# Shaping a nanobody against a Nudix hydrolase domain

Let's begin with the surface our nanobody covers. The target, a Nudix hydrolase domain-containing protein, offers a largely hydrophobic patch of strands, bordered by loops and helices and dotted with charges. Every structure here is modelled, and every verdict on binding is predicted from that model's interface rather than measured.

The target: MGYIEDMRNLVGNHPLILIGSHAIILNEKNEILLQLRTDFKRWGIIGGALEYNETLENALNREVYEETGLIIKNPELFRTYSGSDFFQIYPNRDQVHGVLVVYICREFHGELVCDQTESKELRFFPLDELPSNLPPVIEKIITDFQQKQGNA

Our starting nanobody, the first incumbent: EVQLVESGGGVVQPGRSLRLSCAASGFTLSSYDMHWVRQAPGKGLEWIGNIHRNGGTDYNPSLKSLVTISRDDSTNTLYLQMNSLRAEDTAIYYCAREAKAFLFYEGPAFDSWGKGTLVTVSS

Predicted complex (target, then binder):
């Protein structure tokens, strides 16, 4: 029984502010790991909501392992995101205002294993060959990263 | 303010065709991925399909041969063409603007919904 479930039981569809810990995971070829949700066919970055008694880094490590099987090391804080672009209404009418804390992860080990309950496909993409079915916020996050790294 | 207003619903005989409209205001339709969904009486929401910002479309496989989604950018209007209507197509039909992020829950997310238009297919 997690935080989101507890809050929905208490307040129904009322908007919740949720905090996400998300990862820009890059391999040695500087390719980004993305996750496809096969039911809706949108690519996204790896991550998820902060739960009770977690640090943001603990949530990051948990979500990355659960979704990909990878164990990350030495994540670096990249940027935080918030605002009206992070408002979401789900089909069951639940409402969320998201706050994202995004990390850069260049050190990891393990073999990719898709979590069949969370994701159907994982793939590394060259940063100049991103898939066309990215949500606008994910496109913005990746573009912000490219601009910072390309200009540095 | 963002508004989505569906129209074109009503009572229709089986086998007929119907085109629904969704008038958008407060934003440019071609800047967003847009969706049609429906809810039959006593059922959950069923995804019909979407039209991507670039004009490409995707459909629910069970409905693909029966529906077409299109967009008129000059009138900022989204359309759903439905053919060979059946009694099971009776539902409230909604248009929805895709949220900019899908971060916390499974499934699609939207940041705006219309109030819907009722389609009744009766023999």

Numbering runs sequentially along each chain, without an antibody scheme. Each design mutates the incumbent, meaning the best so far, and mutations always belong to the binder.

## 1. D33S, K100R, A101V and F104V

D33 and K100 form salt bridges with the target's R42 and D85, respectively. A101 rests on target V137, and F104 nestles among target residues including L18, I19, A49 and V96.

The prediction places this design far below the incumbent. No reliable bound model emerges. Shrinking F104 plausibly empties a hydrophobic pocket, but we cannot single out one mutation.

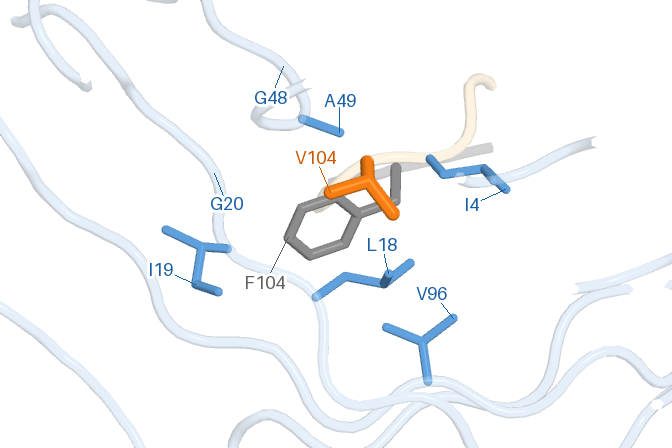
F104V near target L18, I19, A49 and V96, with the old side chain gray, the new one orange and target residues blue. The close-ups each come from a single predicted structure, whose polar contacts are dashed; some don't hold up in repeat predictions, and the text doesn't count them.

## 2. E98Y

E98, in CDR3, also makes a salt bridge with target R42.

For this variant, binding probably deteriorates sharply. The nanobody can no longer be placed with confidence. Losing the charge, adding a bulky ring, or both could explain that.

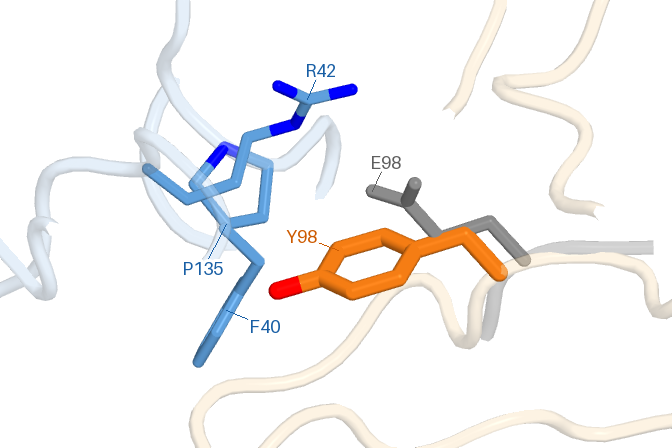
E98Y beside target F40, R42 and P135.

## 3. L103Q, F104Y, Y105F and E106M

L103 lies against target H22, F86 and L100, beside F104's pocket. Y105 hydrogen-bonds to target R8 and D94, while E106 grazes target R37 and Y90.

Note that these mutations are expected to weaken the complex greatly. Lacking a trustworthy structure, we can only suspect the chemistry: polar groups enter hydrophobic surroundings while Y105 loses its hydroxyl.

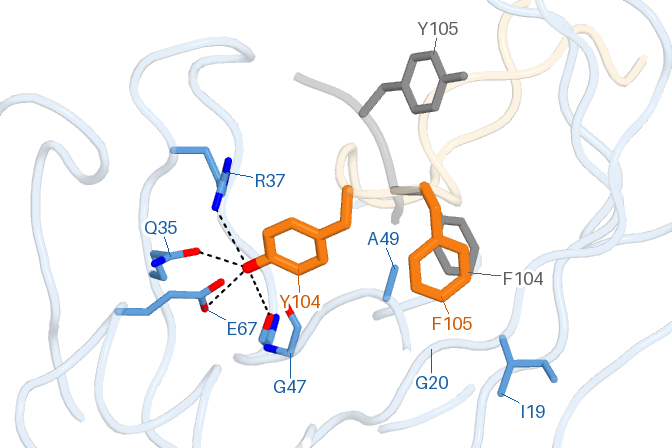
F104Y and Y105F with target I19, G20, R37 and A49.

## 4. F102Y and F110M

F102 leans on target R42, and F110 pairs its backbone with that of target I89.

As for this pair, predicted binding suffers. Y102 adds packing against target Y90 and P135, and M110 keeps the backbone bond, but the binder's P108 slips off target P91. These mixed changes leave the cause unclear.

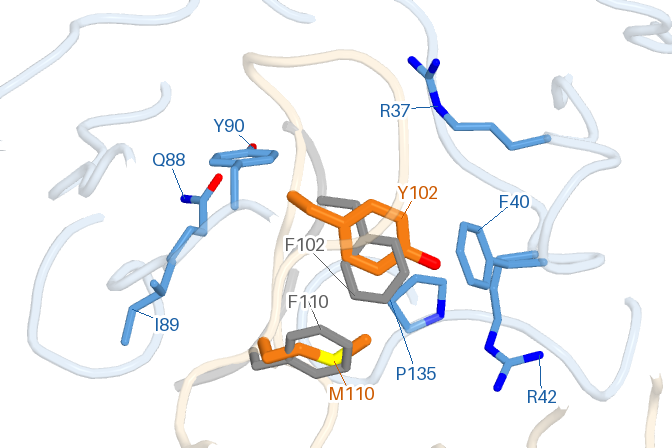
F102Y and F110M among target R42, I89, Y90 and P135.

## 5. D58Q

Now to CDR2, where D58 has no lasting contact with the target.

So, variant versus incumbent: they are predicted to bind about equally, and the incumbent stays. Q58 only brushes target F40, K41 and R42, presumably too lightly to matter.

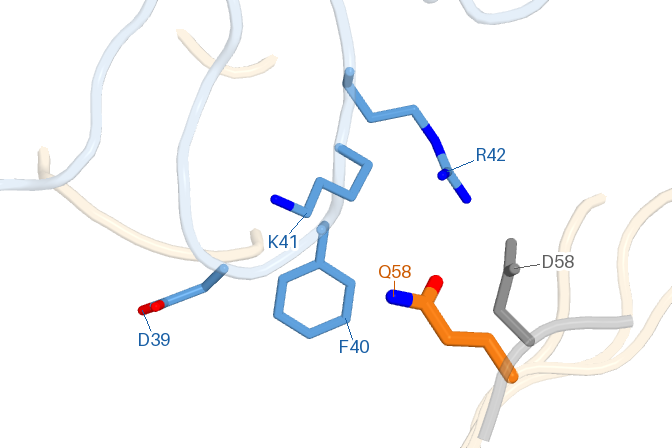
D58Q near target F40, K41 and R42.

## 6. R53F

Also in CDR2, R53 forms a salt bridge with target E139 and hydrogen-bonds to the backbone of target L134.

With R53F, computed binding comes out weaker than the incumbent's. F53 finds no steady partner, probably because its ring can replace neither polar interaction. Gains elsewhere, including a salt bridge from binder D58 to target K41, do not compensate.

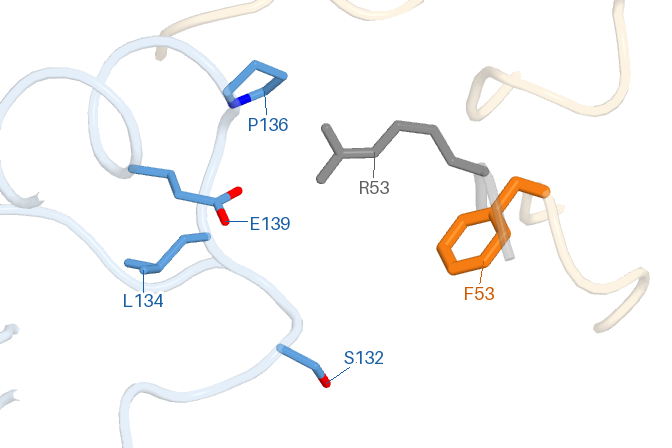
R53F alongside target L134, P136 and E139.

## 7. D58Q and F110Y

We revisit the unengaged D58, together with F110 and its backbone bond to target I89.

Modelling places this design above the incumbent, and both mutations carry forward. Y110 keeps that bond and packs against target F40, while Q58 remains peripheral. Since D58Q alone changes little, the tyrosine probably supplies the gain, perhaps through ring-to-ring contact.

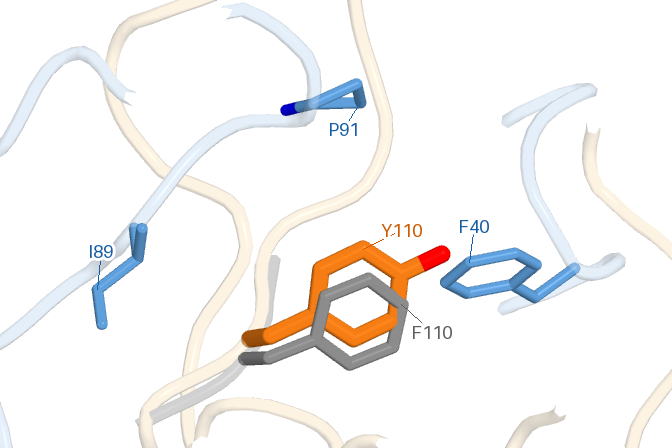
F110Y with target F40, I89 and P91.

## 8. R53H and L103I

In this incumbent, R53 merely skims target L134 and P136. L103 sits against target F86, Q88 and L100, its backbone bonded to Q88.

For this variant, binding probably deteriorates severely. H53 holds no stable contact, I103 loses its hold on Q88, and a salt bridge between binder E106 and target K120 disappears. Isoleucine branches close to the backbone and may distort the loop, though H53 could share the blame.

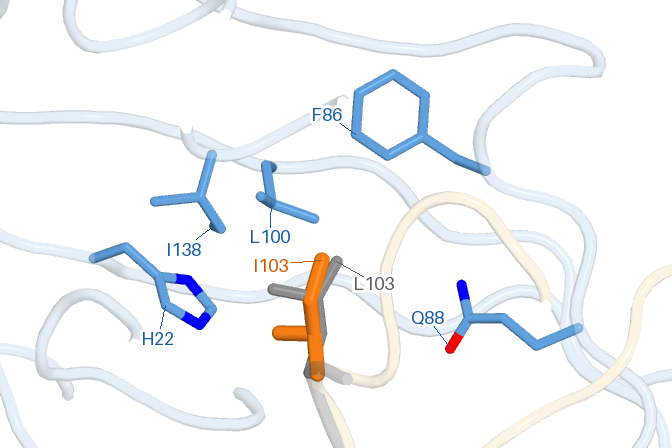
L103I amid target H22, F86, Q88 and L100.

## 9. F102L

The ring of F102 currently rests against target F40 and R42.

Note that F102L is expected to strengthen the complex, giving us a new incumbent. L102 retains both partners and reaches target P135. Nearby, binder L103 gains a backbone bond to target Y90 as F104 and Y105 lose theirs. The smaller side chain seems to let the loop settle differently.

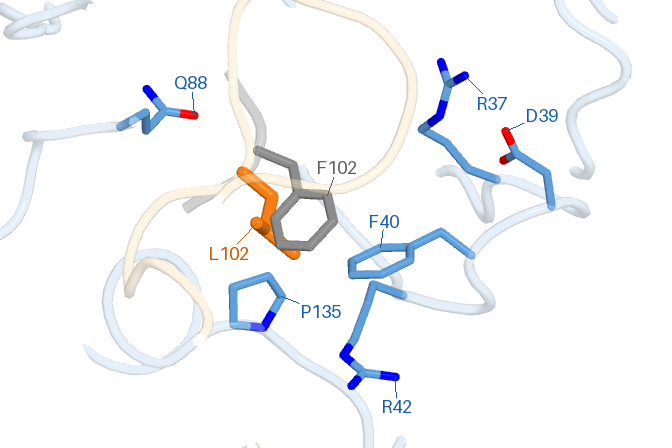
F102L next to target F40, R42 and P135.

## 10. H52Q, E106R, P108L and Y110T

H52 and E106 lightly touch target R42 and R37, respectively. P108 packs against target F40 and P91, and Y110 holds the backbone of target I89.

When it comes to this set, predicted binding suffers. Q52 gains a hydrogen bond to target N133 and T110 keeps the backbone pairing, but L108 loses target P91, and framework W113 leaves target I89. The lost packing may outweigh the new polar contacts.

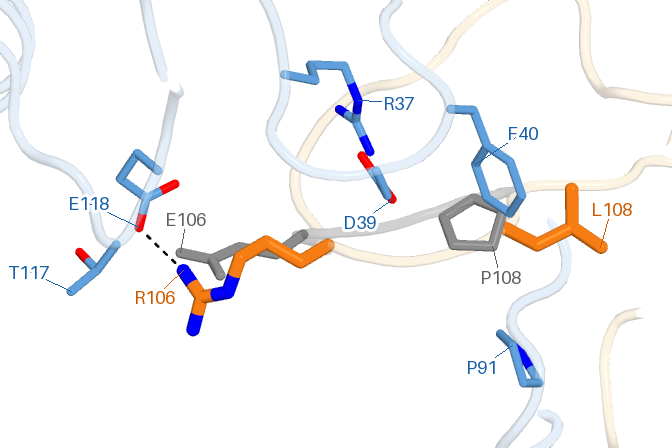
P108L and E106R near target R37, D39, F40 and P91.

## 11. L102Q, E106P, G107E and P108I

L102 contacts target F40, R42 and P135. E106 and G107 hover near target R37, and P108 spans target F40 and P91.

So, against the incumbent, this variant is predicted to bind tighter, and it takes over. Q102 keeps P135, I108 keeps F40, and E107 picks up P91, despite lying near the like-charged target D39. P106 hardly engages but might stiffen the loop. The contacts alone do not explain the gain.

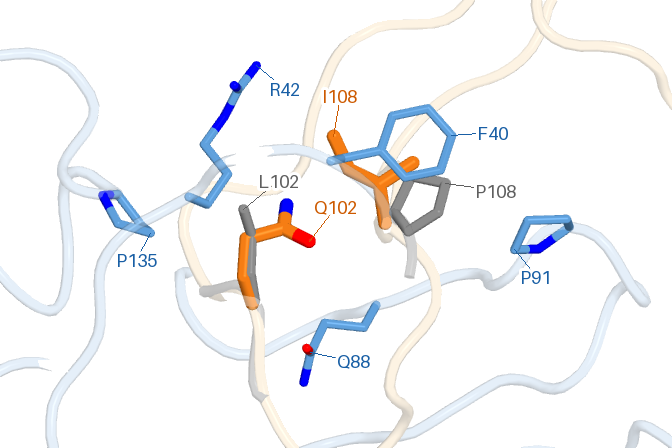
L102Q and P108I with target F40, R42, P91 and P135.

## 12. R53H and A99E

R53 sits loosely by target L134 and E139, while little A99 tucks against target Q88.

With these mutations, modelled binding comes out far weaker, with no dependable bound arrangement. Glutamate may be too large or too charged for alanine's place, but we cannot separate its effect from that of R53H.

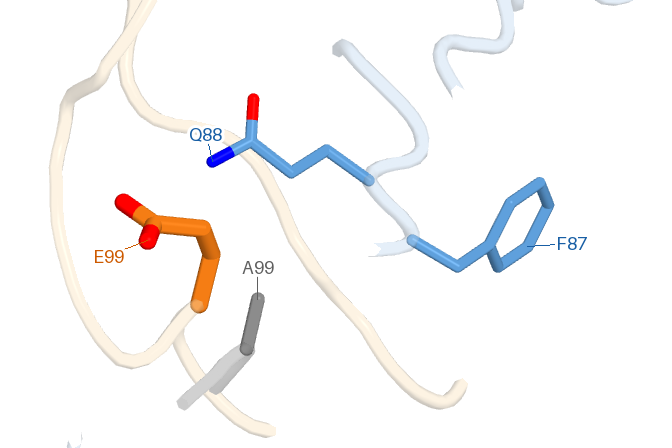
A99E beside target F87 and Q88.

## 13. L29I, D33A, H52Y and P106D

L29 has no steady target partner, and D33 forms its salt bridge with target R42. H52 grazes target S132, as P106 does target R37 and D39.

The calculation places this design roughly level with the incumbent, which we keep. A33 gives up the bridge, but Y52 hydrogen-bonds to R42 and packs against it, and D106 forms a salt bridge with R37. Gains and losses plausibly cancel.

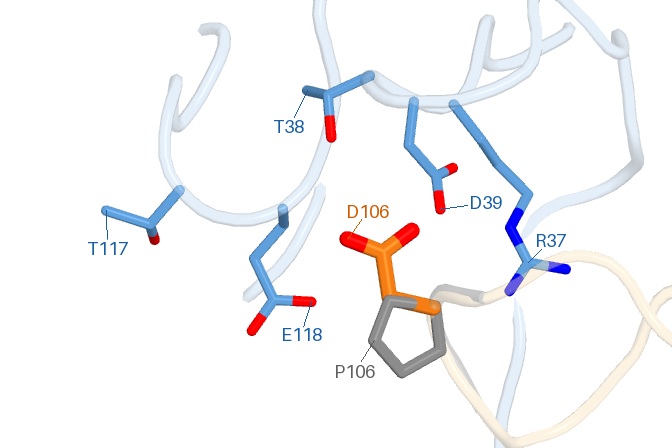
P106D near target R37, T38 and D39.

## 14. Q58S, A101I, P106G and A109G

Q58 and P106 make only glancing contacts. A101 fits against target F86, Q88 and V137, and A109 against target Q88 and Y90.

For this variant, binding probably deteriorates. I101 trades Q88 for target I138, G109 loses its packing, S58 disengages and G106 stays marginal. Extra bulk at 101 and flexible glycines may together unsettle CDR3.

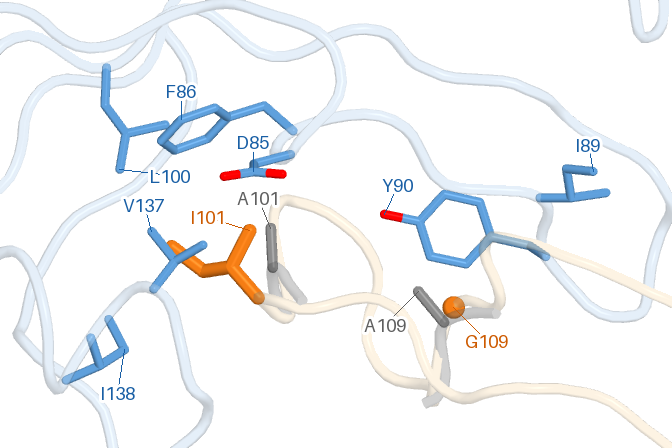
A101I and A109G among target F86, Y90, V137 and I138.

## 15. D33G and Y105W

D33 pairs with target R42. Y105 packs against target I4, Y90 and D94, hydrogen-bonding to target R8 and D94.

Note that this design is expected to weaken the complex. G33 loses the salt bridge, and W105 finds hydrophobic neighbours, including target L18 and V96, but forfeits the hydrogen bonds. Design 13 tolerates losing D33, so tryptophan is a reasonable suspect, although that design has compensating contacts.

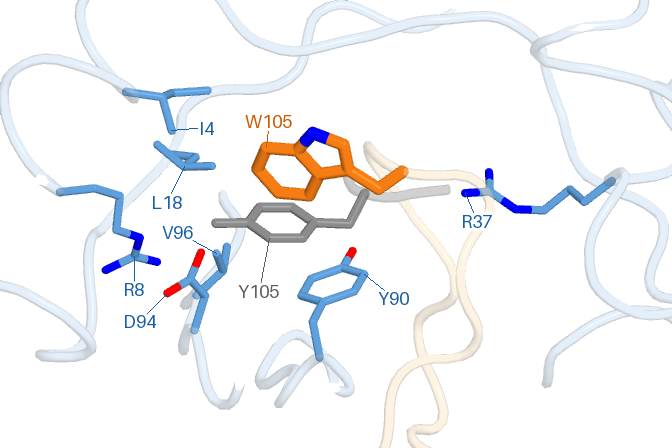
Y105W surrounded by target I4, R8, L18, Y90 and D94.

## What this target wants

Our best is design 11, predicted to bind far better than the start. Altogether it carries D58Q, F102Q, E106P, G107E, P108I and F110Y.

Its sequence: EVQLVESGGGVVQPGRSLRLSCAASGFTLSSYDMHWVRQAPGKGLEWIGNIHRNGGTQYNPSLKSLVTISRDDSTNTLYLQMNSLRAEDTAIYYCAREAKAQLFYPEIAYDSWGKGTLVTVSS

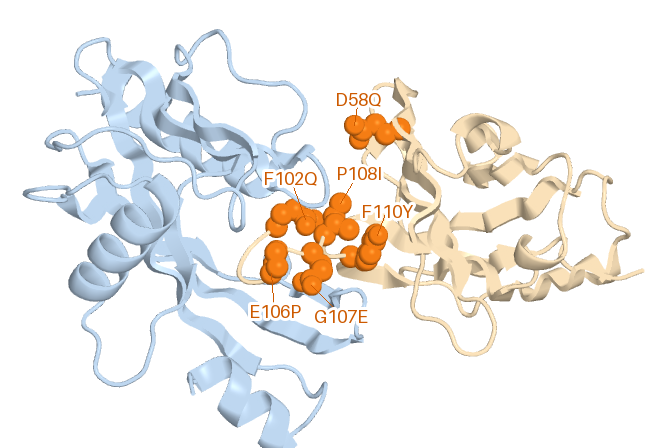
The final complex, with the target pale blue, the binder pale orange and side chains that differ from the start as orange spheres.

The predictions favor an interface carried by CDR3: hydrophobic L103 and F104 against the target's strands, and Y105 offering its hydroxyl to target R8 and D94. They favor acidic E98 and D33 facing target R42, though D33 looks replaceable, and basic K100 facing target D85. Alanine seems to suit positions 99, 101 and 109, arginine 53, and tyrosine 110, whose backbone pairs with target I89.

The room for change appears to lie at 102, where leucine or glutamine serves, and across 106 to 108. The models argue against aromatic replacements for E98 or R53. More tentatively, because these mutations come in groups, they warn against enlarging A99 or A101, adding glycines to CDR3, or disturbing L103, F104 and Y105.